Target, the bacterial UPF0102 protein Flav3CDRAFT_0139: MAFHNDLGAKGERIAQEYLISKGYEIRAVNYRHRKAEIDIIALHENFLIVVEVKTRTAPTIVPLIQLVPPSKINHLIRAANYYMNRHKVHKEARFDIVYITMKAHSYDLEHLKDAFYHF

Starting design, a 76-residue minibinder: MRFTPDQKRRLRAVLDRFPHVGNVLLRALPRLARESGGDAEAVLRRVREAAYRFGADDADGDPLSDEEVERFADAD

Predicted complex (target, then binder):
Amino acid sequence: MAFHNDLGAKGERIAQEYLISKGYEIRAVNYRHRKAEIDIIALHENFLIVVEVKTRTAPTIVPLIQLVPPSKINHLIRAANYYMNRHKVHKEARFDIVYITMKAHSYDLEHLKDAFYHF
Amino acid sequence: MRFTPDQKRRLRAVLDRFPHVGNVLLRALPRLARESGGDAEAVLRRVREAAYRFGADDADGDPLSDEEVERFADAD
């Protein structure tokens, strides 16, 4: 139990450091609106980036729909919309996944841009 | 790409009906225009479909100003 809680928090810190190293400007972490919690909101180039962080201890293949189900997508879109209105963000929203596989003394990181909101 | 006055009115109607996702949809218009080859009717169809798919059941949200809608509806 305790290691699962530490794992998620560690993954989120790794994701934040990664994004900063790539020139992203972190605007909020664990942003809550109604039923949604956005792990990271960032600005990069011409986008507002909504990031979902997934952390695991072994590589697995999981379909994207199981990572971010349709009901969660709707809540995340509404939370992003609210953030954009409140903070006067005039950029397109992009929805990314940062997938982290923790190892004994290292990690692998995969950044899936534009991963779960398409229309 | 440019919308006709009728197309702008139809875009506004969708955004007013779904205010809680309206800004996300509006800010996507330049990309949708590029992807649709400048076909304004295709863009409107995609916006309407997205609004119904991702719009919340309640209408809690801030409406967009007429100036904001006009600016993006006339953007390249």

The site spans a target helix carrying I77, R78, N81, M84 and N85, the following loop through H90, K91 and E92, and the chain's end at Y117 and F119. The binder meets it mainly with helices 2 and 3, and backbone groups around the start of helix 2 hydrogen-bond to target N81. Every structure and every effect on binding described here is computed, not measured. Each variant is built on, and compared with, the best design so far, called the parent.

## Variant 1: R27V

Binder R27, in helix 2, lies against target M84, H90, K91 and E92 and hydrogen-bonds to H90. With valine, predicted affinity falls sharply. The binder can no longer be placed reliably, perhaps because a short, branched side chain cannot cover this patch.

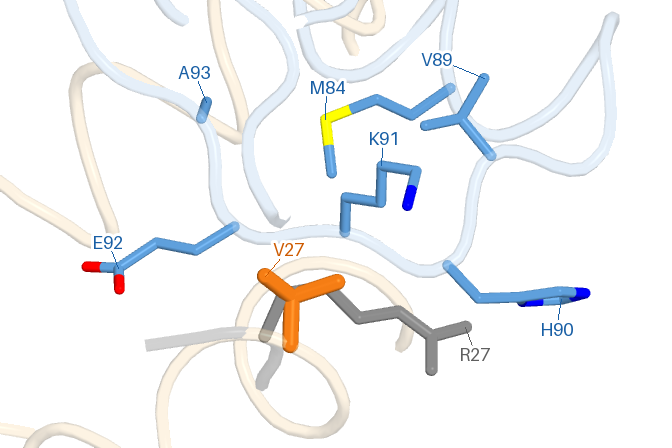
R27V overlaid on the parent's pose near target M84, H90, K91 and E92, with the old side chain gray, the new one orange and target residues blue. In every panel, a dashed line is a polar contact in that particular model; the description keeps to bonds found in a majority of the models.

## Variant 2: R31I

One helical turn further on, binder R31 forms a salt bridge with target E92. Swapping in isoleucine brings a large fall in predicted affinity. The docking becomes uncertain, plausibly in part because a hydrocarbon side chain offers the glutamate no countercharge.

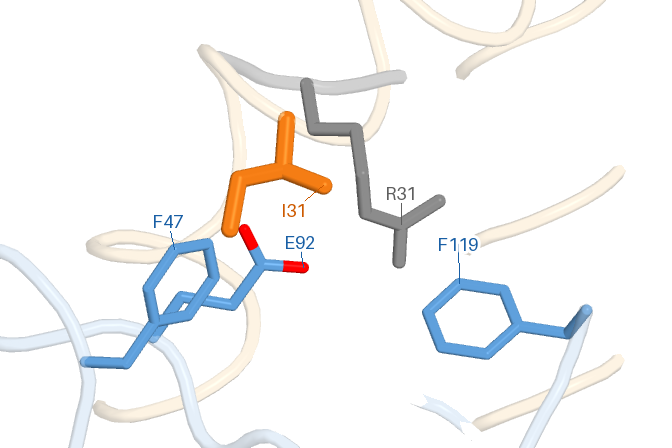
R31I overlaid on the parent's pose, with target F47, E92 and F119.

## Variant 3: N23G

In helix 2, binder N23 touches target M84 and hydrogen-bonds to N85, while its backbone bonds to N81. Predicted affinity holds about level with glycine, and the parent stays. The backbone bond survives, though that of neighboring G22 is lost. Binder R27 trades its hydrogen bond to target H90 for bonds to N85 and the V89 backbone, which may offset the missing side chain.

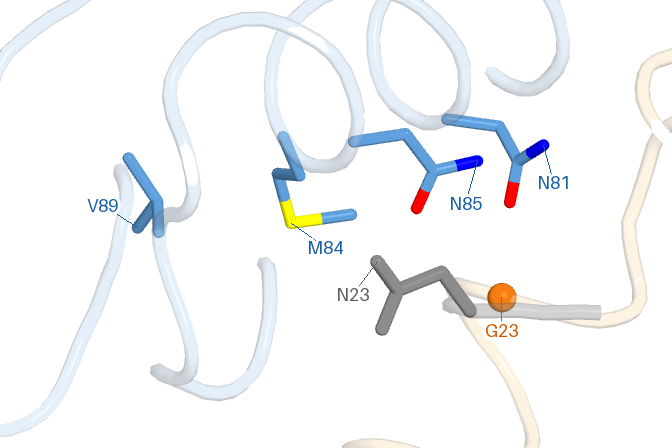
N23G beside target N81, M84, N85 and V89.

## Variant 4: R31H

Histidine replaces the binder arginine that pairs with target E92. Predicted affinity falls steeply, and no dependable binding mode emerges. Shorter than arginine and mostly neutral, histidine is probably a poor partner for the carboxylate.

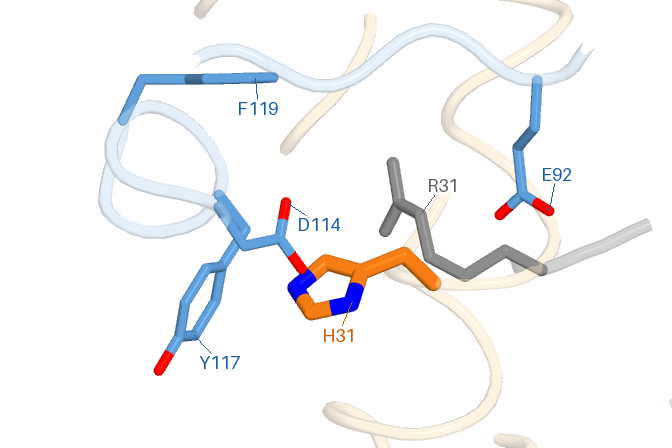
R31H with target E92, D114, Y117 and F119.

## Variant 5: R46W

From helix 3, binder R46 hydrogen-bonds to the backbone of target F119. The tryptophan swap sends predicted affinity far down. The new ring makes no lasting contact with the target, suggesting that it cannot mimic arginine's flexible, polar reach toward the chain's end.

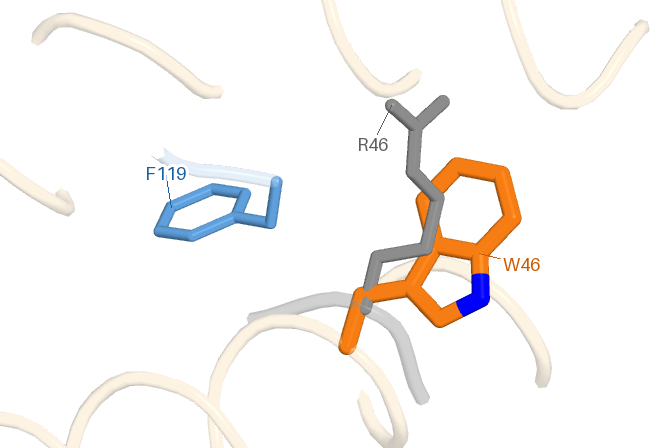
R46W near target F119.

## Variant 6: A50I

Binder A50, also in helix 3, rests against target F119. Predicted affinity falls when it becomes isoleucine. I50 still meets F119, but binder V24 loses touch with target Y117, so the extra bulk may disturb the fit nearby.

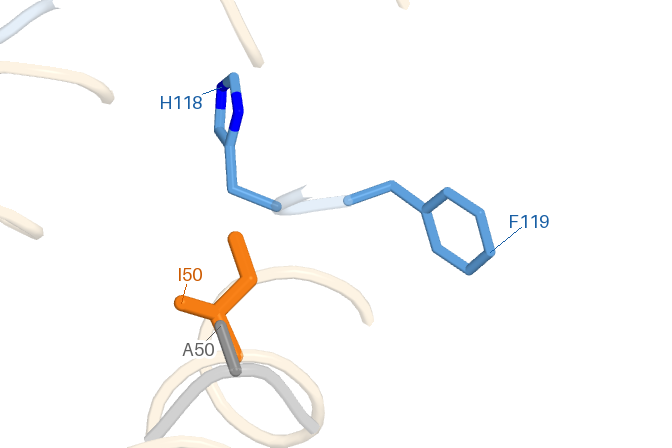
A50I next to target H118 and F119.

## Variant 7: N23D and R31K

Aspartate replaces binder N23, which contacts target N81, M84 and N85, and lysine replaces R31, the partner of target E92. Together they cause a severe fall in predicted affinity and leave the pose in doubt. Lysine may lack arginine's reach and hydrogen-bonding geometry, or the new acid may sit badly beside M84; the two effects cannot be separated.

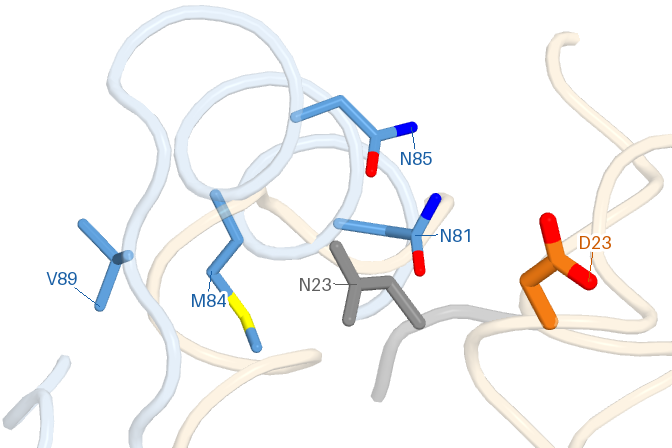
N23D overlaid on the parent's pose, with target N81, M84, N85 and V89.

## Variant 8: V24L and R53L

Binder V24, in helix 2, nestles among target I77, N81, M84 and Y117, whereas R53, in helix 3, only grazes N74 and H118. With leucine at both positions, predicted affinity falls a long way. The model settles on no clear arrangement. Crowding at the enclosed position 24 is a reasonable guess, though neither swap is tested alone.

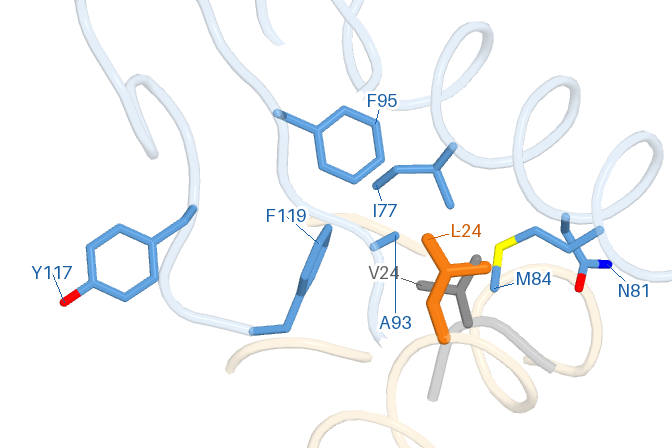
V24L among target I77, N81, M84, Y117 and F119.

## Variant 9: V21L and A50D

Binder V21, in the loop before helix 2, brushes target I77, R78 and N81, and A50 touches F119. Predicted affinity falls for this pair of swaps. L21 now leans on target I77 and D50 stays against F119, but binder V24 loses target M84. The cost may come from putting a charge beside an aromatic ring, or from the larger leucine.

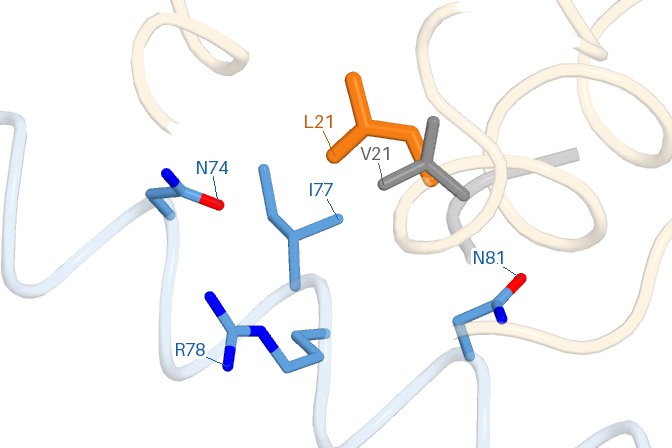
V21L with target N74, I77, R78 and N81.

## Variant 10: R31T

Threonine takes the place of binder R31, which is salt-bridged to target E92. The result is a large fall in predicted affinity, with no trustworthy pose. Threonine is uncharged and, being branched near the backbone, a weak helix former; both traits could contribute.

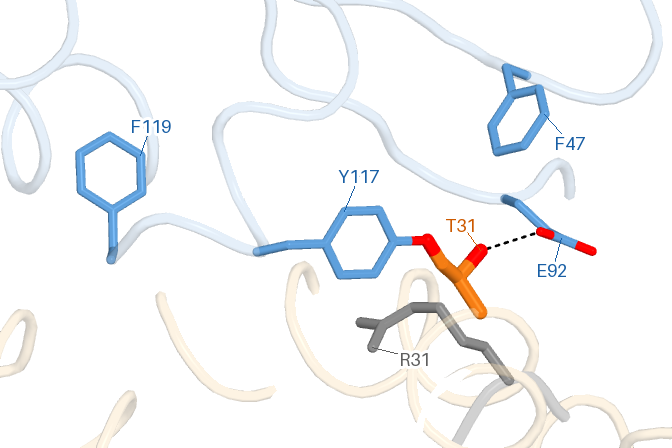
R31T with target F47, E92, Y117 and F119.

## Variant 11: H20N and R27Y

Binder loop residue H20 lies against target R78 and bonds through its backbone to N81, while R27 covers target M84 and H90 through E92. With asparagine and tyrosine in their places, predicted affinity rises, and this variant becomes the parent.

N20 keeps the histidine's contacts. Y27 holds on to M84, H90 and K91, giving up E92 and the hydrogen bond to H90. Elsewhere, binder N23 settles against target N81, and binder D60 gains a hydrogen bond to target H33. A broad ring may suit the methionine and avoid a like charge beside K91, but the credit belongs to the pair of swaps.

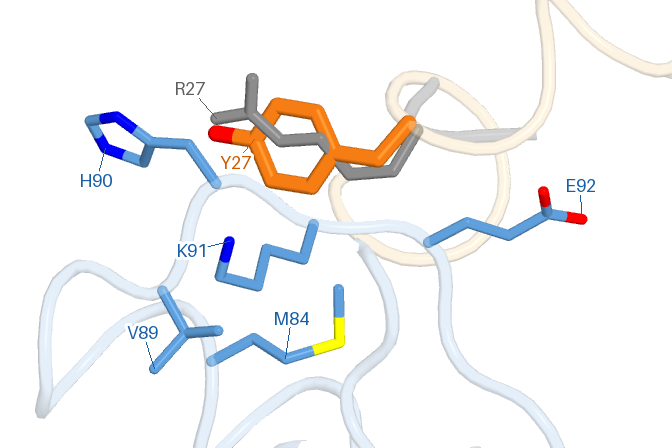
R27Y against target M84, V89, H90, K91 and E92.

## Variant 12: F54Q and D60S

In the new parent, binder F54 in helix 3 contacts target N74, I77 and Y117, and its backbone bonds to R78. Binder loop residue D60 hydrogen-bonds to target H33 and pairs with R34. Predicted affinity falls heavily when both are swapped, and the binder's placement becomes unreliable. Losing the hydrophobic ring, the salt bridge or both could account for this.

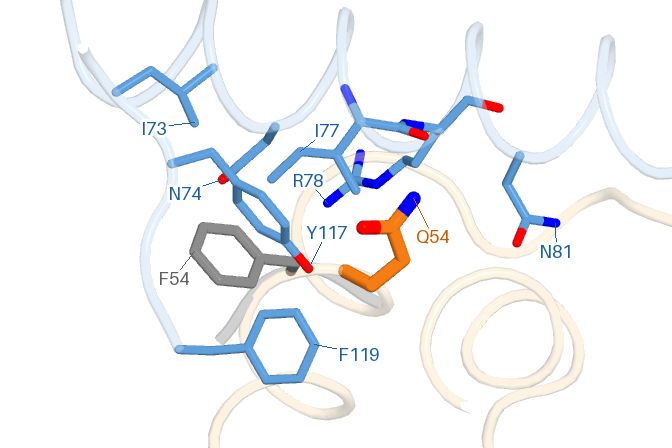
F54Q overlaid on the parent's pose near target N74, I77, R78 and Y117.

## Variant 13: P19Y

Binder P19, in the loop before helix 2, bonds to target N81 through its backbone. Tyrosine here makes predicted affinity fall. That bond persists, while target N85 loses its hydrogen bond with binder N23 and gains one with the backbone of binder D62. Proline's rigidity may help shape the loop.

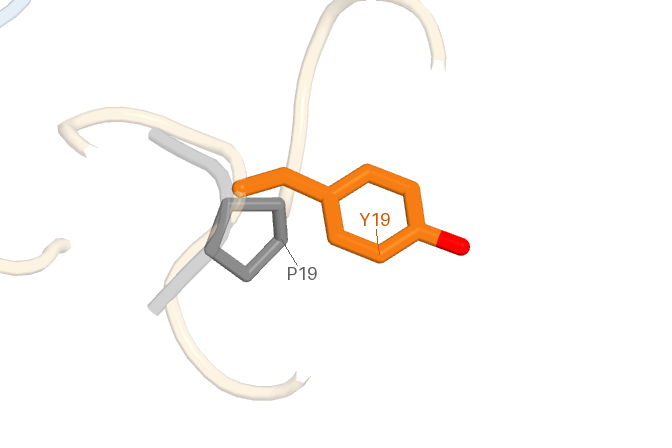
P19Y, with no target residue close enough to be drawn.

## Variant 14: G22R

At the start of helix 2, binder G22 makes a backbone hydrogen bond to target N81. Predicted affinity rises with arginine, so the swap joins H20N and R27Y in the parent. R22 shows only the same backbone bond. The backbone of binder R53 gains a bond to target N74, while binder N23 loses its contacts with N85 and its packing against N81. These changes do not clearly explain the gain; replacing a flexible glycine may steady the helix.

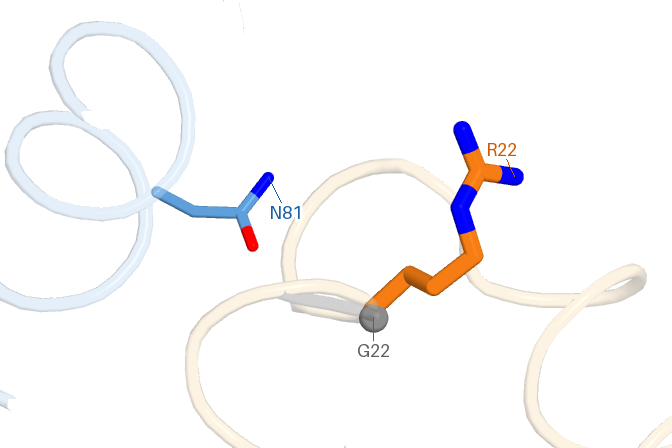
G22R beside target N81.

## Variant 15: P30E

Binder P30 sits within helix 2 and has no persistent contact with the target. On swapping it for glutamate, predicted affinity falls sharply. E30 does not engage the target either, so contacts offer no explanation. The proline may set a bend that positions its neighbors.

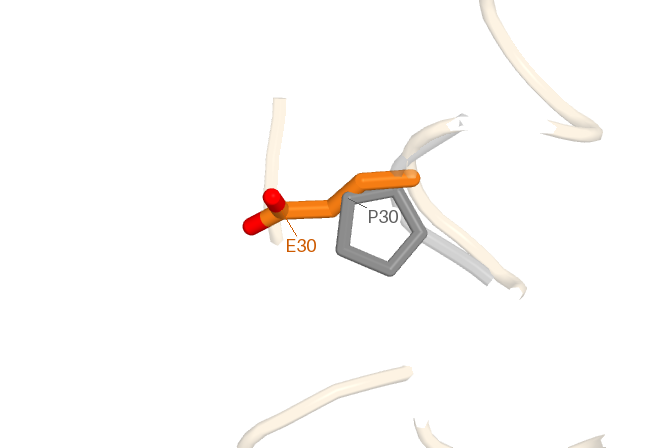
P30E, with no target residue near enough to show.

## Variant 16: A56Q

In the loop after helix 3, binder A56 skims target R78. Predicted affinity falls with glutamine. Q56 still only skims R78, and the binder loses both the salt bridge from D57 to R78 and the backbone bond from R53 to N74. The longer side chain probably unsettles the loop.

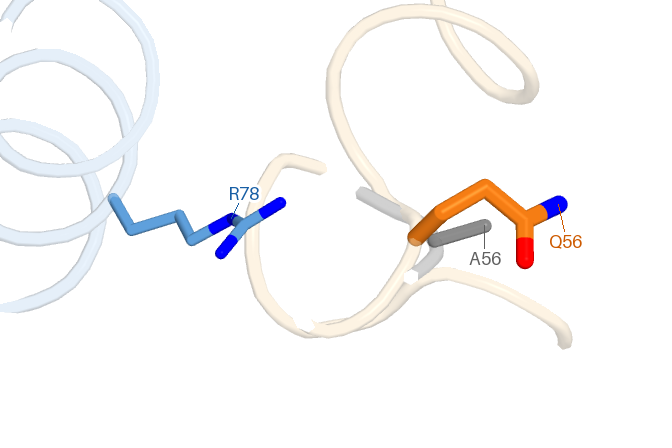
A56Q near target R78.

## Variant 17: R31G

Glycine removes the binder side chain that pairs with target E92. Predicted affinity falls, plainly but not drastically. G31 hardly reaches E92, and binder A28 loses it too. Binder R53 gives up its backbone bond to target N74, while A56 gains one to R78. The missing salt bridge is again a likely cause. The drop is milder than with earlier swaps here, but the parent also differs.

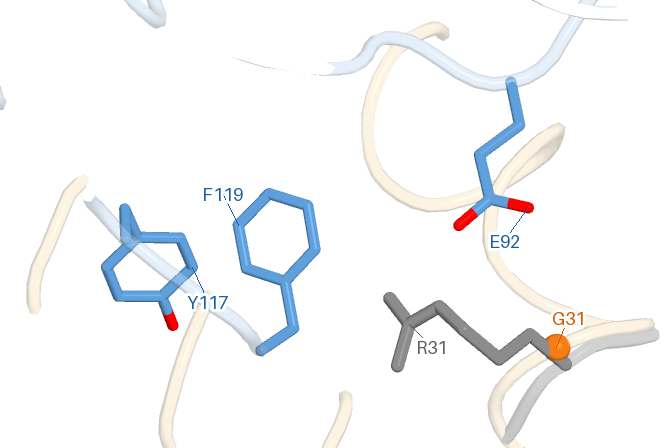
R31G with target E92, Y117 and F119.

## Variant 18: G55D

Binder G55 ends helix 3, in glancing contact with target R78. Aspartate produces a steep fall in predicted affinity. D55 forms no salt bridge with R78, and the pose shifts, parting binder V24 from target F119, A28 from E92 and D57 from R78. Glycine may permit a turn out of the helix that aspartate makes less easily.

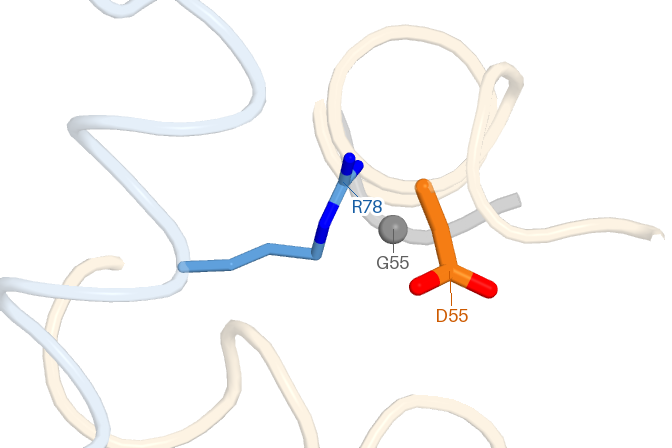
G55D near target R78.

## The resulting design

The best design is variant 14, which carries H20N, G22R and R27Y: MRFTPDQKRRLRAVLDRFPNVRNVLLYALPRLARESGGDAEAVLRRVREAAYRFGADDADGDPLSDEEVERFADAD

Its predicted affinity is far above that of the start, and its interface is modelled with confidence.

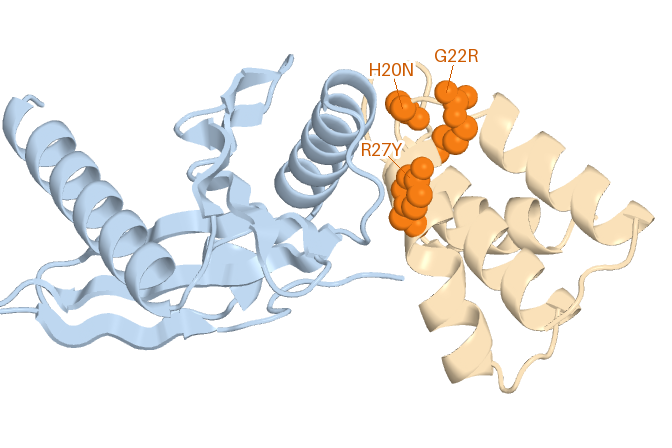
The whole final complex, target pale blue and binder pale orange, with the side chains that differ from the start as orange spheres.

## What the target wants

The predictions favor a binder that presents backbone groups to target N81, here from positions 19, 20 and 22 to 24. In that stretch they prefer proline to tyrosine at 19 and arginine to glycine at 22, while the side chain at 23 appears dispensable in the starting design.

Next to this polar anchor they favor a close hydrophobic fit over target I77 and F119, supplied by binder V24, L25, A28, A50 and F54. Position 50 does best small, and the variants altering V24 or F54 do poorly, though each carries a second swap. Position 27 seems to need a large side chain across target M84, H90 and K91, with tyrosine faring best in company with N20. At the edges, the models favor arginine at 31 for target E92, retain D57 against target R78, and prefer arginine to tryptophan at 46.

The predictions argue against replacing binder R31, shrinking position 27, or adding bulk at 50 and 56. They also favor keeping P30 and G55, which make little or no contact with the target but may hold the binding surface in shape.